# Side-chain substitutions in a minibinder against a DUF4189 protein

A tryptophan, the only one in the target's sequence, lay in a loop that ran through an isoleucine into a helix bearing acidic side chains. This stretch and a second, earlier loop formed much of the site on a DUF4189 domain-containing protein from Comamonadaceae. All structures and binding outcomes described here were computed, and none was measured.

Target sequence: MLFQRFAKPALAIVSSLLLLSACGGGSDVIDTRGSIAVSDTTGKAAIVWGAINQNIANDEARANCGGGDCTVILQFGQCGALSADATLRIYAAAEGDSPTSAQLAADNSCAAKGGQACVAPPDLHARCN

Starting minibinder, 63 residues: GKRKVLKLRIHILPSGRFDVEVFFADGDRVVHPNLSRERLEEILQSVAEQNPSPVEIEVVVVN

The predicted pose of the binder on its target:
């Protein structure tokens, strides 16, 4: 019965298509969203950007972070950055108008929490929507 | 940032979940993997409410 098990999802998508046809009049473009998730216990983290909405950005950040205790610590519409002192296990995230300003804000926040060597984790540089 | 969507390519996975590719007018492409039906509906709603133009929808059934 392979053929029939695909019919239910296809029917639901067709109904959604009709709604899109009826609503073609929006004045703005999509405002893409980002999210940063961190595991405080493992130090694993992820940055997601360019997501079509905040819920998806958050889901993907938690999933990409990879730990069972991964939590979102920043939701961002502009640029987001993560700073960490890996030795002291201090993590901070911040938003900014640019990758540079977001990273500076994150580093400052990490230092304010007592971080002594706050830097972006490897391969997790600031990202923008 | 604000981006115009030209096309959504929706993959219906064997699990009954969805992969959605979003094609933006600036040439960029984003993939949202393994979505629930609820997340797919959120994408469709966001595009319907905010996108200024009709959006092409392509549906692909994954075997």
């Amino acid at each position: 019965m392979l053929f029939q098990r695909f019919a239910k999802p296809a029917l639901a998508i067709v109904s959604s298509l009709l709604l899109l046809s009826a609503c073609g009049g929006g004045s703005d473009v999509i405002d893409t969203r980002g999210s940063i998730a961190v595991s405080d216990t493992t130090g694993k983290a992820a940055i997601v950007w360019g997501a079509i909405n905040q819920n998806i950005a958050n889901d993907e950040a938690r999933a990409n972070c990879g730990g069972g205790d991964c939590t979102v610590i920043l939701q961002f519409g502009q640029c987001g950055a993560l700073s960490a002192d890996a030795t002291l296990r201090i993590y901070a995230a911040a938003e900014g108008d640019s990758p540079t300003s977001a990273q500076l804000a994150a580093d400052n926040s990490c230092a304010a929490k007592g971080g002594q060597a706050c830097v972006a984790p490897p391969d997790l540089h600031a990202r923008c929507n | 940032g604000k981006r115009k969507v030209l096309k959504l390519r929706i993959h219906i996975l064997p699990s009954g979940r969805f992969d959605v590719e979003v094609f933006f007018a600036d040439g960029d492409r984003v993939v949202h993997p393994n979505l629930s039906r609820e997340r797919l509906e959120e994408i469709l709603q966001s595009v319907a409410e905010q996108n200024p133009s009709p959006v092409e929808i392509e549906v692909v059934v994954v075997n």

At the start, the binder's N-terminal loop lay along target Val29, Ile30 and Thr32, while its sheet and helix met target Ile52, Ile56, Asp59 and Glu60. Each trial changed the template, meaning the best design so far, and was compared with it. Substitutions always refer to the binder.

## Trial 1: R37Q

R37Q left the predicted likelihood of binding about the same. In the binder's helix, Arg37 had no stable partner, whereas glutamine rested against target Ala12. That small contact brought no evident benefit, and the template was kept.

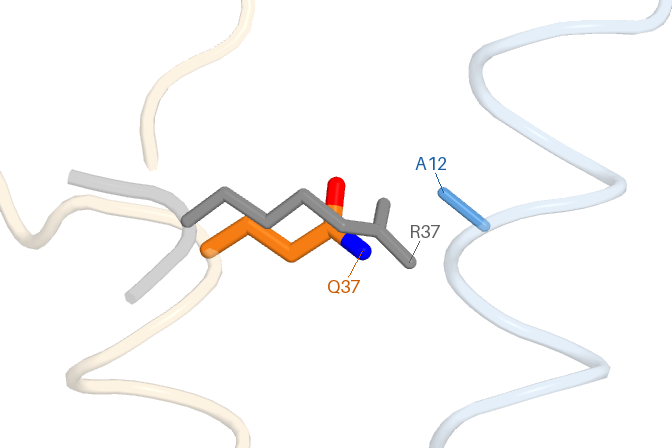
R37Q beside target Ala12, with the old side chain gray, the new one orange and target residues blue. Each close-up shows one of several predicted models, with close polar atoms joined by dashes; the text counts only contacts that most of the models share.

## Trial 2: I57V

By the model, I57V made no real difference and was not adopted. Ile57, in the binder's fourth strand, only grazed target Leu17 and Leu20, so the shorter valine probably gave up little by losing touch with them.

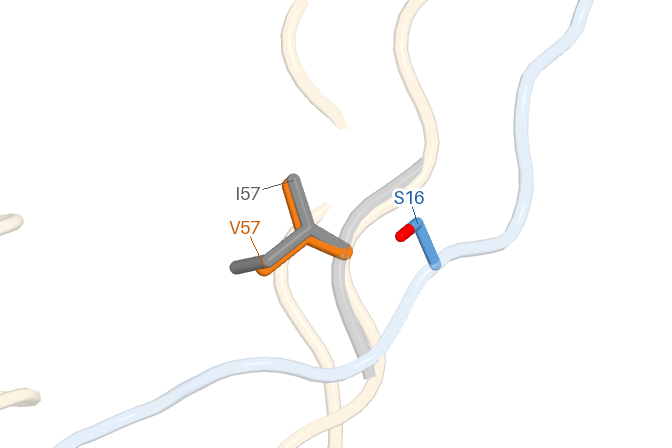
I57V near target Ser16, with the old binder laid onto the new pose.

## Trial 3: R39E

R39E made binding less likely in the model and was discarded. From the binder's helix, Arg39 had lain against target Asn55 and Ile56 and formed a salt bridge with Asp59. Glutamate gave no reliable pose, plausibly because it replaced that attraction with repulsion.

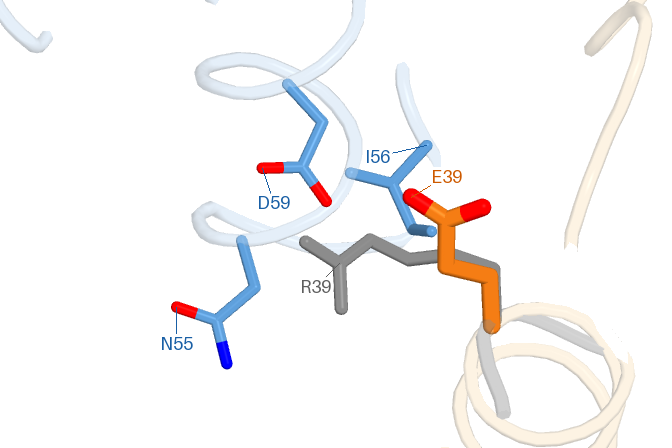
R39E with target Asn55, Ile56 and Asp59.

## Trial 4: I43A

With I43A, the design was predicted to be about as likely to bind, and the template stood. Ile43, in the binder's helix, had contacted target Ile52 and Ile56; alanine reached only Ile52. As the pose moved, binder Leu35 met Ile56 and the N-terminal loop gained backbone hydrogen bonds, perhaps offsetting the losses.

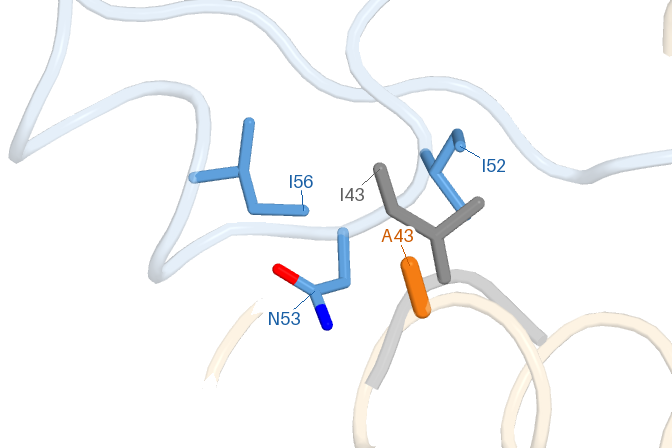
I43A with target Ile52, Asn53 and Ile56, the old binder laid onto the new pose.

## Trial 5: E42W

The model rated E42W less likely to bind, so it was dropped. Glu42, in the binder's helix, had hydrogen-bonded to target Asn53 and Asn55. Tryptophan left the pose uncertain, and its bulky ring may have suited this polar spot poorly.

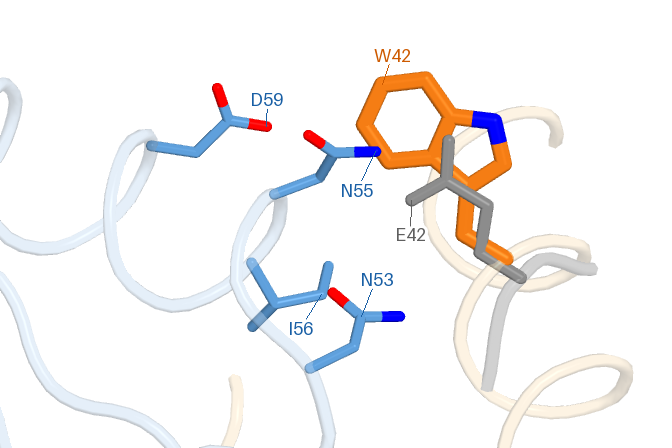
E42W with target Asn53, Asn55, Ile56 and Asp59.

## Trial 6: R39H

R39H lowered the predicted chance of binding and was set aside. No dependable pose emerged. Shorter than arginine and mostly uncharged, histidine was presumably a poor partner for target Asp59.

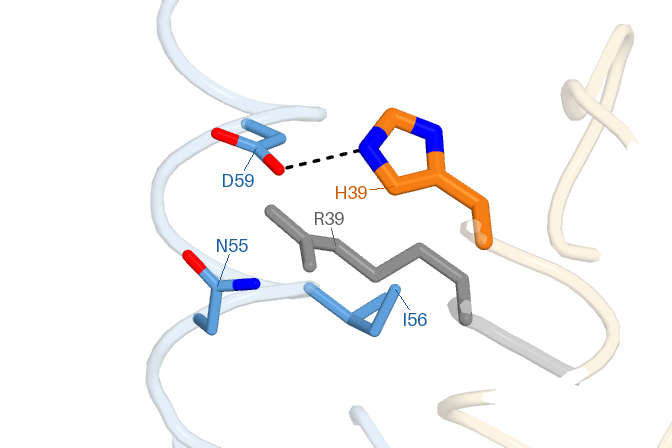
R39H with target Asn55, Ile56 and Asp59.

## Trial 7: V61F

V61F had no appreciable effect on modelled binding and was not retained. Val61, in the binder's fourth strand, had no lasting contact, while phenylalanine reached target Phe6 and Ala10. Added hydrophobic contact near the target's N-terminus apparently counted for little.

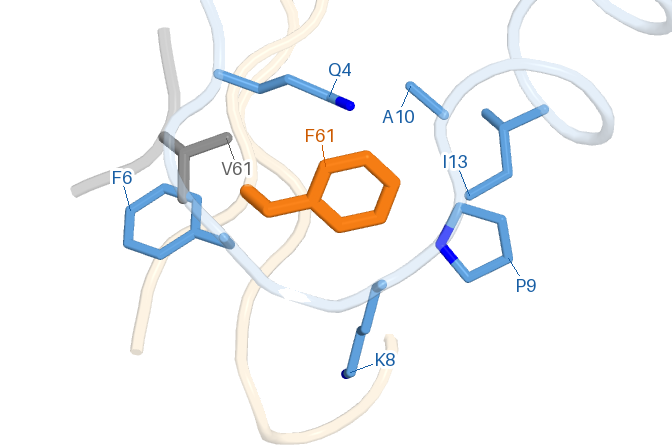
V61F with target Phe6, Pro9, Ala10 and Ile13.

## Trial 8: F18M and R39Y

Together, F18M and R39Y were less likely to bind, by the model, and neither was kept. Phe18, in the binder's second strand, had only brushed target Ile13, whereas Arg39 had paired with target Asp59. The pose became unreliable. Loss of the positive charge would fit the earlier trials, although the two substitutions were not separated.

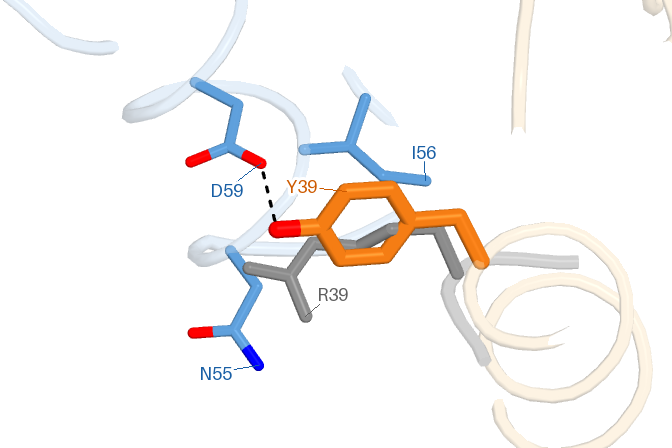
R39Y with target Asn55, Ile56 and Asp59.

## Trial 9: N51Q

N51Q was much more likely to bind, by the model, and became the template. In the loop after the binder's helix, Asn51 had skimmed target Gly26, Asp28 and Ile30; the longer glutamine settled against Asp28. The pose shifted, and binder Lys2 and Lys4 formed salt bridges with target Asp31 and Asp28, respectively. Binder Gln50 also bonded to the Asp31 backbone. The gain probably reflected this broader fit to the acidic loop.

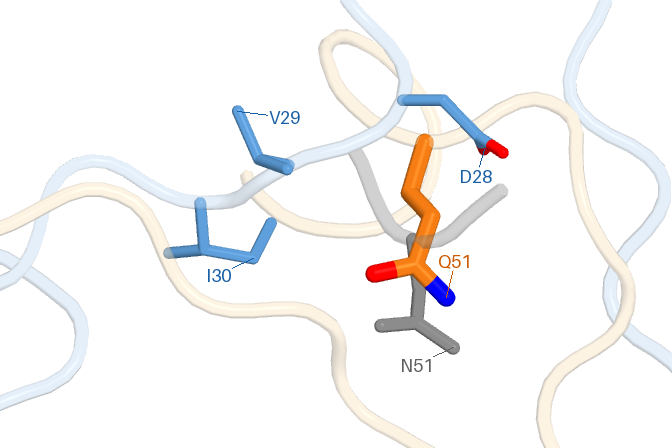
N51Q with target Asp28, Val29 and Ile30.

## Trial 10: D28E and Q50S

Combining D28E and Q50S raised the predicted likelihood of binding, and both entered the template. Position 28, in the binder's third strand, had no stable contact before or after. At the helix end, Ser50 kept the backbone hydrogen bond to target Asp28 but gave up glutamine's contacts with Ile30 and Asp31. The pose moved, bringing binder Gln51 against target Val29. Neither substitution could be credited alone.

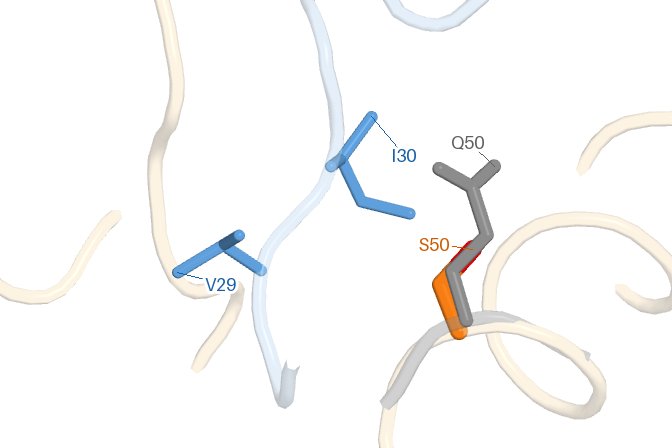
Q50S with target Val29 and Ile30, the old binder laid onto the new pose.

## Trial 11: G1N

Binding became less likely in the model with G1N, which was rejected. The binder's terminal glycine had made backbone hydrogen bonds with target Thr32 and Asn129. Asparagine kept those to Thr32 but merely leaned on Asn129, and binder Leu35 lost target Ile56. A side chain here may have hindered close backbone pairing.

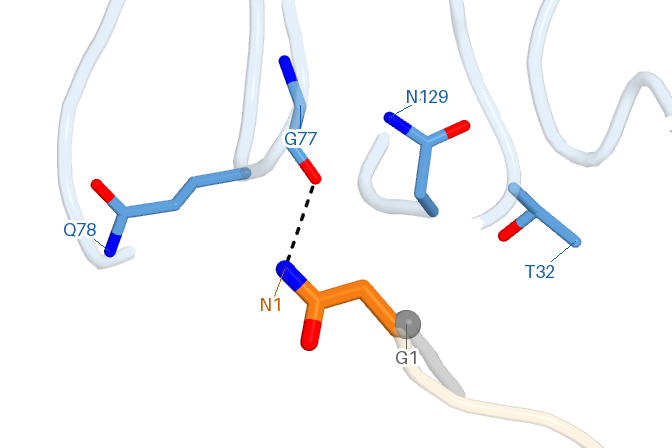
G1N with target Thr32, Gly77, Gln78 and Asn129.

## Trial 12: F18Y

F18Y was about as likely to bind as the template, by the model, and did not replace it. Neither ring held a contact with the target, so the added hydroxyl apparently had little to offer. A shift in pose brought binder Pro52 against target Gly26.

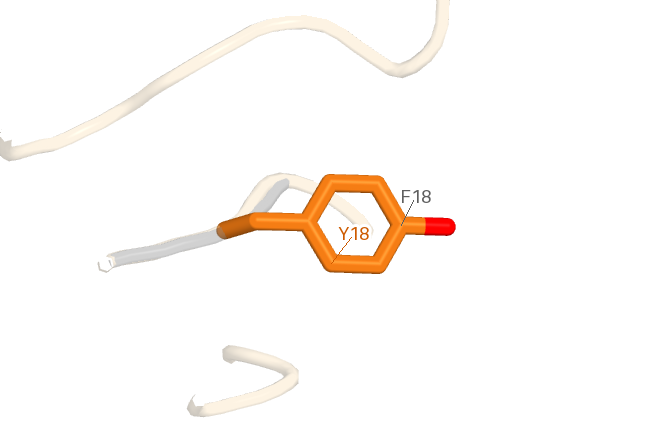
F18Y, with the old binder laid onto the new pose and no target residue close enough to draw.

## Trial 13: F18L and H32E

The model found F18L with H32E far less likely to bind, and the pair was abandoned. Binder Phe18 had no steady partner, but His32, in the third strand, had nestled against target Ala51, Ile52 and Ile56 and hydrogen-bonded to Glu60 and the Ile52 backbone. No trustworthy pose remained. Glutamate facing Glu60 was the likelier cause, though it was not tested alone.

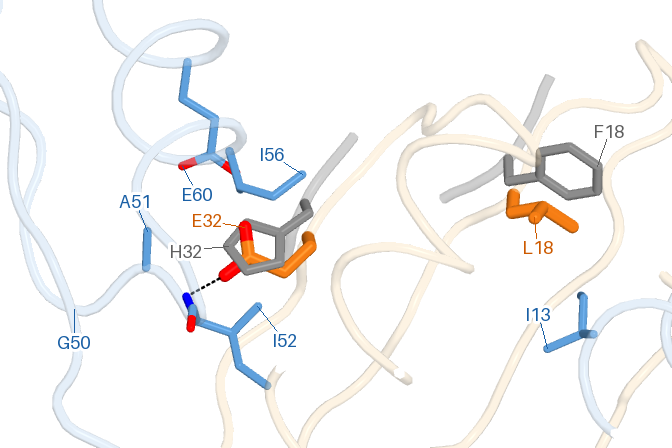
H32E and F18L with target Ile13, Ala51, Ile52, Ile56 and Glu60.

## Trial 14: R39K

R39K reduced the modelled chance of binding, leaving the template in place. Lysine preserved the salt bridge with target Asp59 and the contact with Ile56, but not that with Asn55, and binder His32 lost hold of target Ile52. Charge alone seemed insufficient; arginine's broad, flat end may also have mattered.

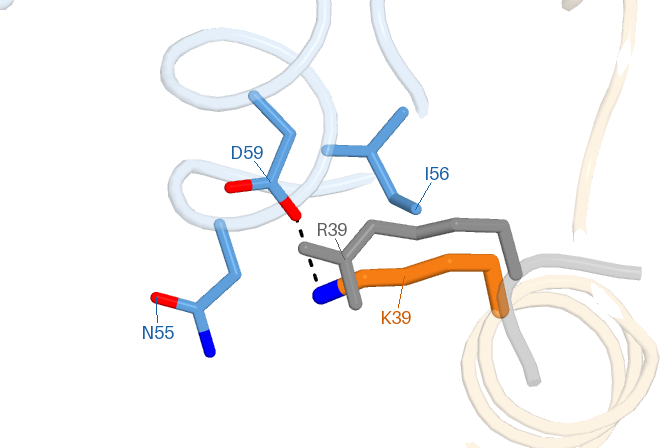
R39K with target Asn55, Ile56 and Asp59.

## Trial 15: L35D

By the model, L35D was less likely to bind, and it was not carried forward. Leu35, in the binder's third strand, had covered target Ile56. Aspartate gave up that contact and put a negative charge near target Glu60, probably a double penalty. Binder His32 and Arg39 also lost contacts.

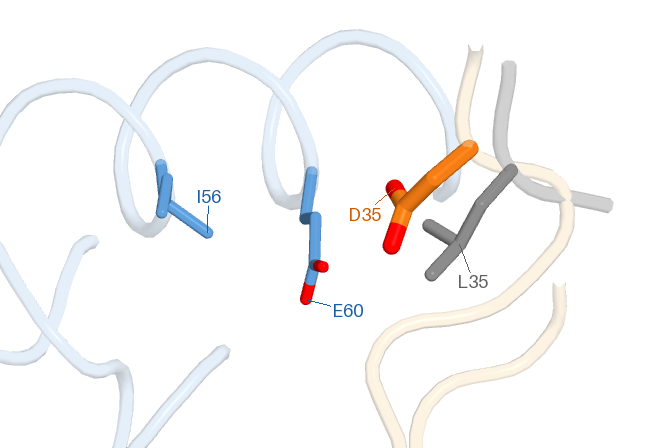
L35D with target Ile56 and Glu60.

## Trial 16: I43G

I43G made predicted binding far more likely and was taken into the template. Where isoleucine had pressed on target Ile52 and Ile56, glycine scarcely touched them. In the shifted pose, binder Arg3 exchanged its backbone bond with target Ile30 for hydrogen bonds to the backbones of Cys128 and Asn129. Removing the side chain may have let the binder reseat. Alanine had given no such gain, albeit on an earlier template, so smallness alone was not a sufficient explanation.

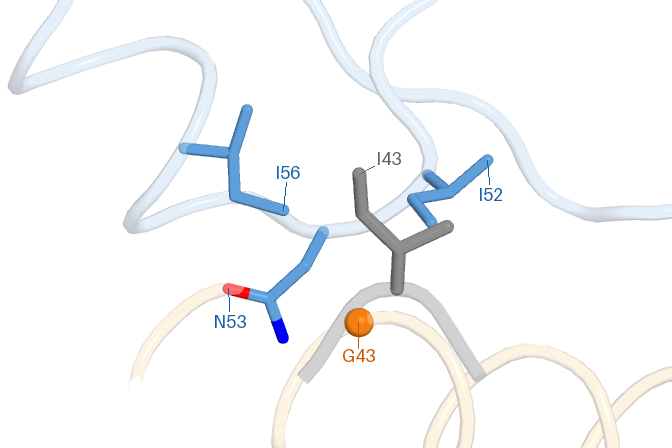
I43G with target Ile52, Asn53 and Ile56, the old binder laid onto the new pose.

## Trial 17: P52K

P52K was judged less likely to bind by the model and was left out. Binder Pro52 had hovered beside the target's glycine-rich loop; lysine contacted Gly25 and made a backbone hydrogen bond to Asp28. However, binder Arg3 let go of target Cys128 and Asn129. Proline's rigidity may have helped maintain the template's pose.

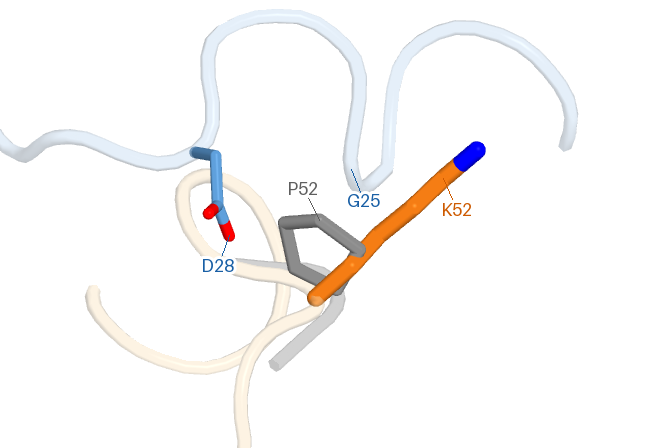
P52K with target Gly25 and Asp28.

## Trial 18: L35I and Q51L

Predicted binding was essentially unchanged by L35I with Q51L, so the template stayed. Binder Ile35 covered target Ile56 as leucine had. Binder Gln51, by now only grazing target Cys23, Gly25 and Ser27, gave way to a leucine that just brushed Ser21. The loss of binder contacts from Leu44 to target Leu20 and from Ser53 to target Asp28 had no clear cost.

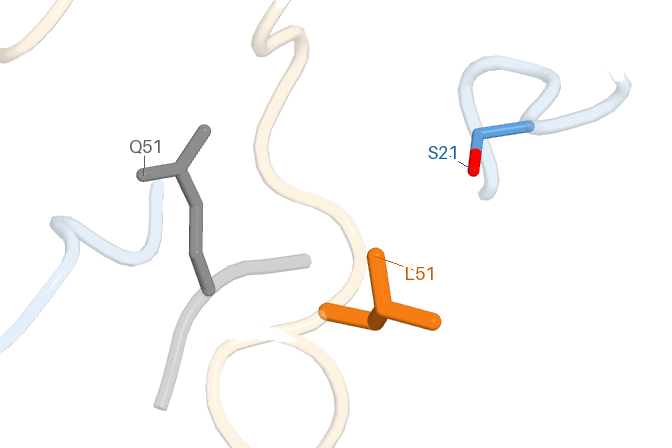
Q51L near target Ser21, with the old binder laid onto the new pose.

## Trial 19: V5L

V5L left the design much less likely to bind, by the model, and was discarded. Val5, in the binder's N-terminal loop, had sat against target Ile30, which leucine hardly touched. Binder Arg3 lost its bonds to target Cys128 and Asn129, and binder Leu8 lost target Ile52. The longer side chain perhaps displaced the loop.

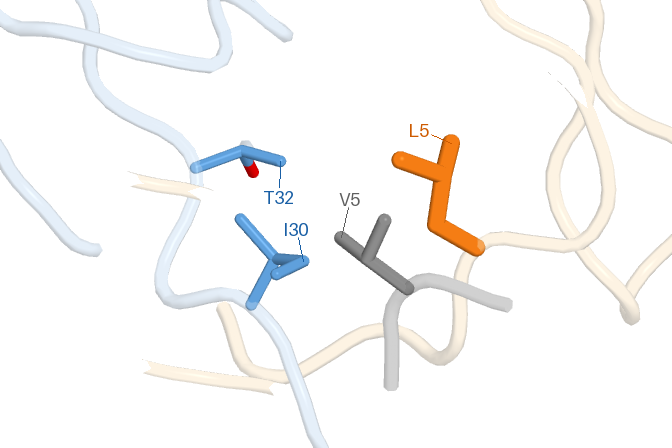
V5L with target Ile30 and Thr32.

## What the predictions favor

The best design came from trial 16 and carried D28E, I43G, Q50S and N51Q. It was predicted to be far more likely to bind than the starting design, with a confidently modelled interface.

Final sequence: GKRKVLKLRIHILPSGRFDVEVFFADGERVVHPNLSRERLEEGLQSVAESQPSPVEIEVVVVN

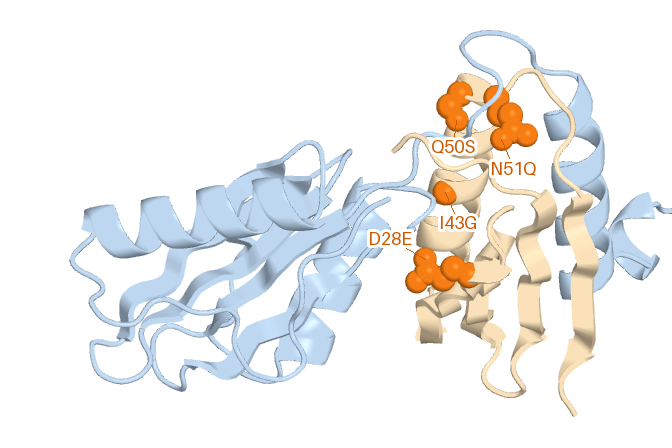
The final complex, with the target pale blue, the binder pale orange and side chains that differ from the start as orange spheres.

Against the target's acidic helix, the predictions favored arginine at binder position 39, pairing with Asp59, and a branched hydrophobic residue at 35, covering Ile56. Binder His32 linked target Glu60 to the backbone of Gly50 and Ala51, though its importance was inferred from a paired substitution. Nearby, binder Glu28 and Val30 met target Trp49, and binder Leu8 and Val47 met target Ile52.

At the binder's N-terminus, the model preferred glycine at position 1 and compact valine at 5, against target Ile30, with Arg3 reaching the target's C-terminal backbone. It also favored glycine at binder position 43 and proline at 52. Glutamine surpassed asparagine at 51, although leucine was later tolerated alongside L35I.

The predictions argued against acidic residues facing target Asp59 or Glu60, every tested replacement of binder Arg39, tryptophan at binder position 42 and larger side chains at 1 and 5. New peripheral contacts from binder positions 37 and 61 brought no predicted gain.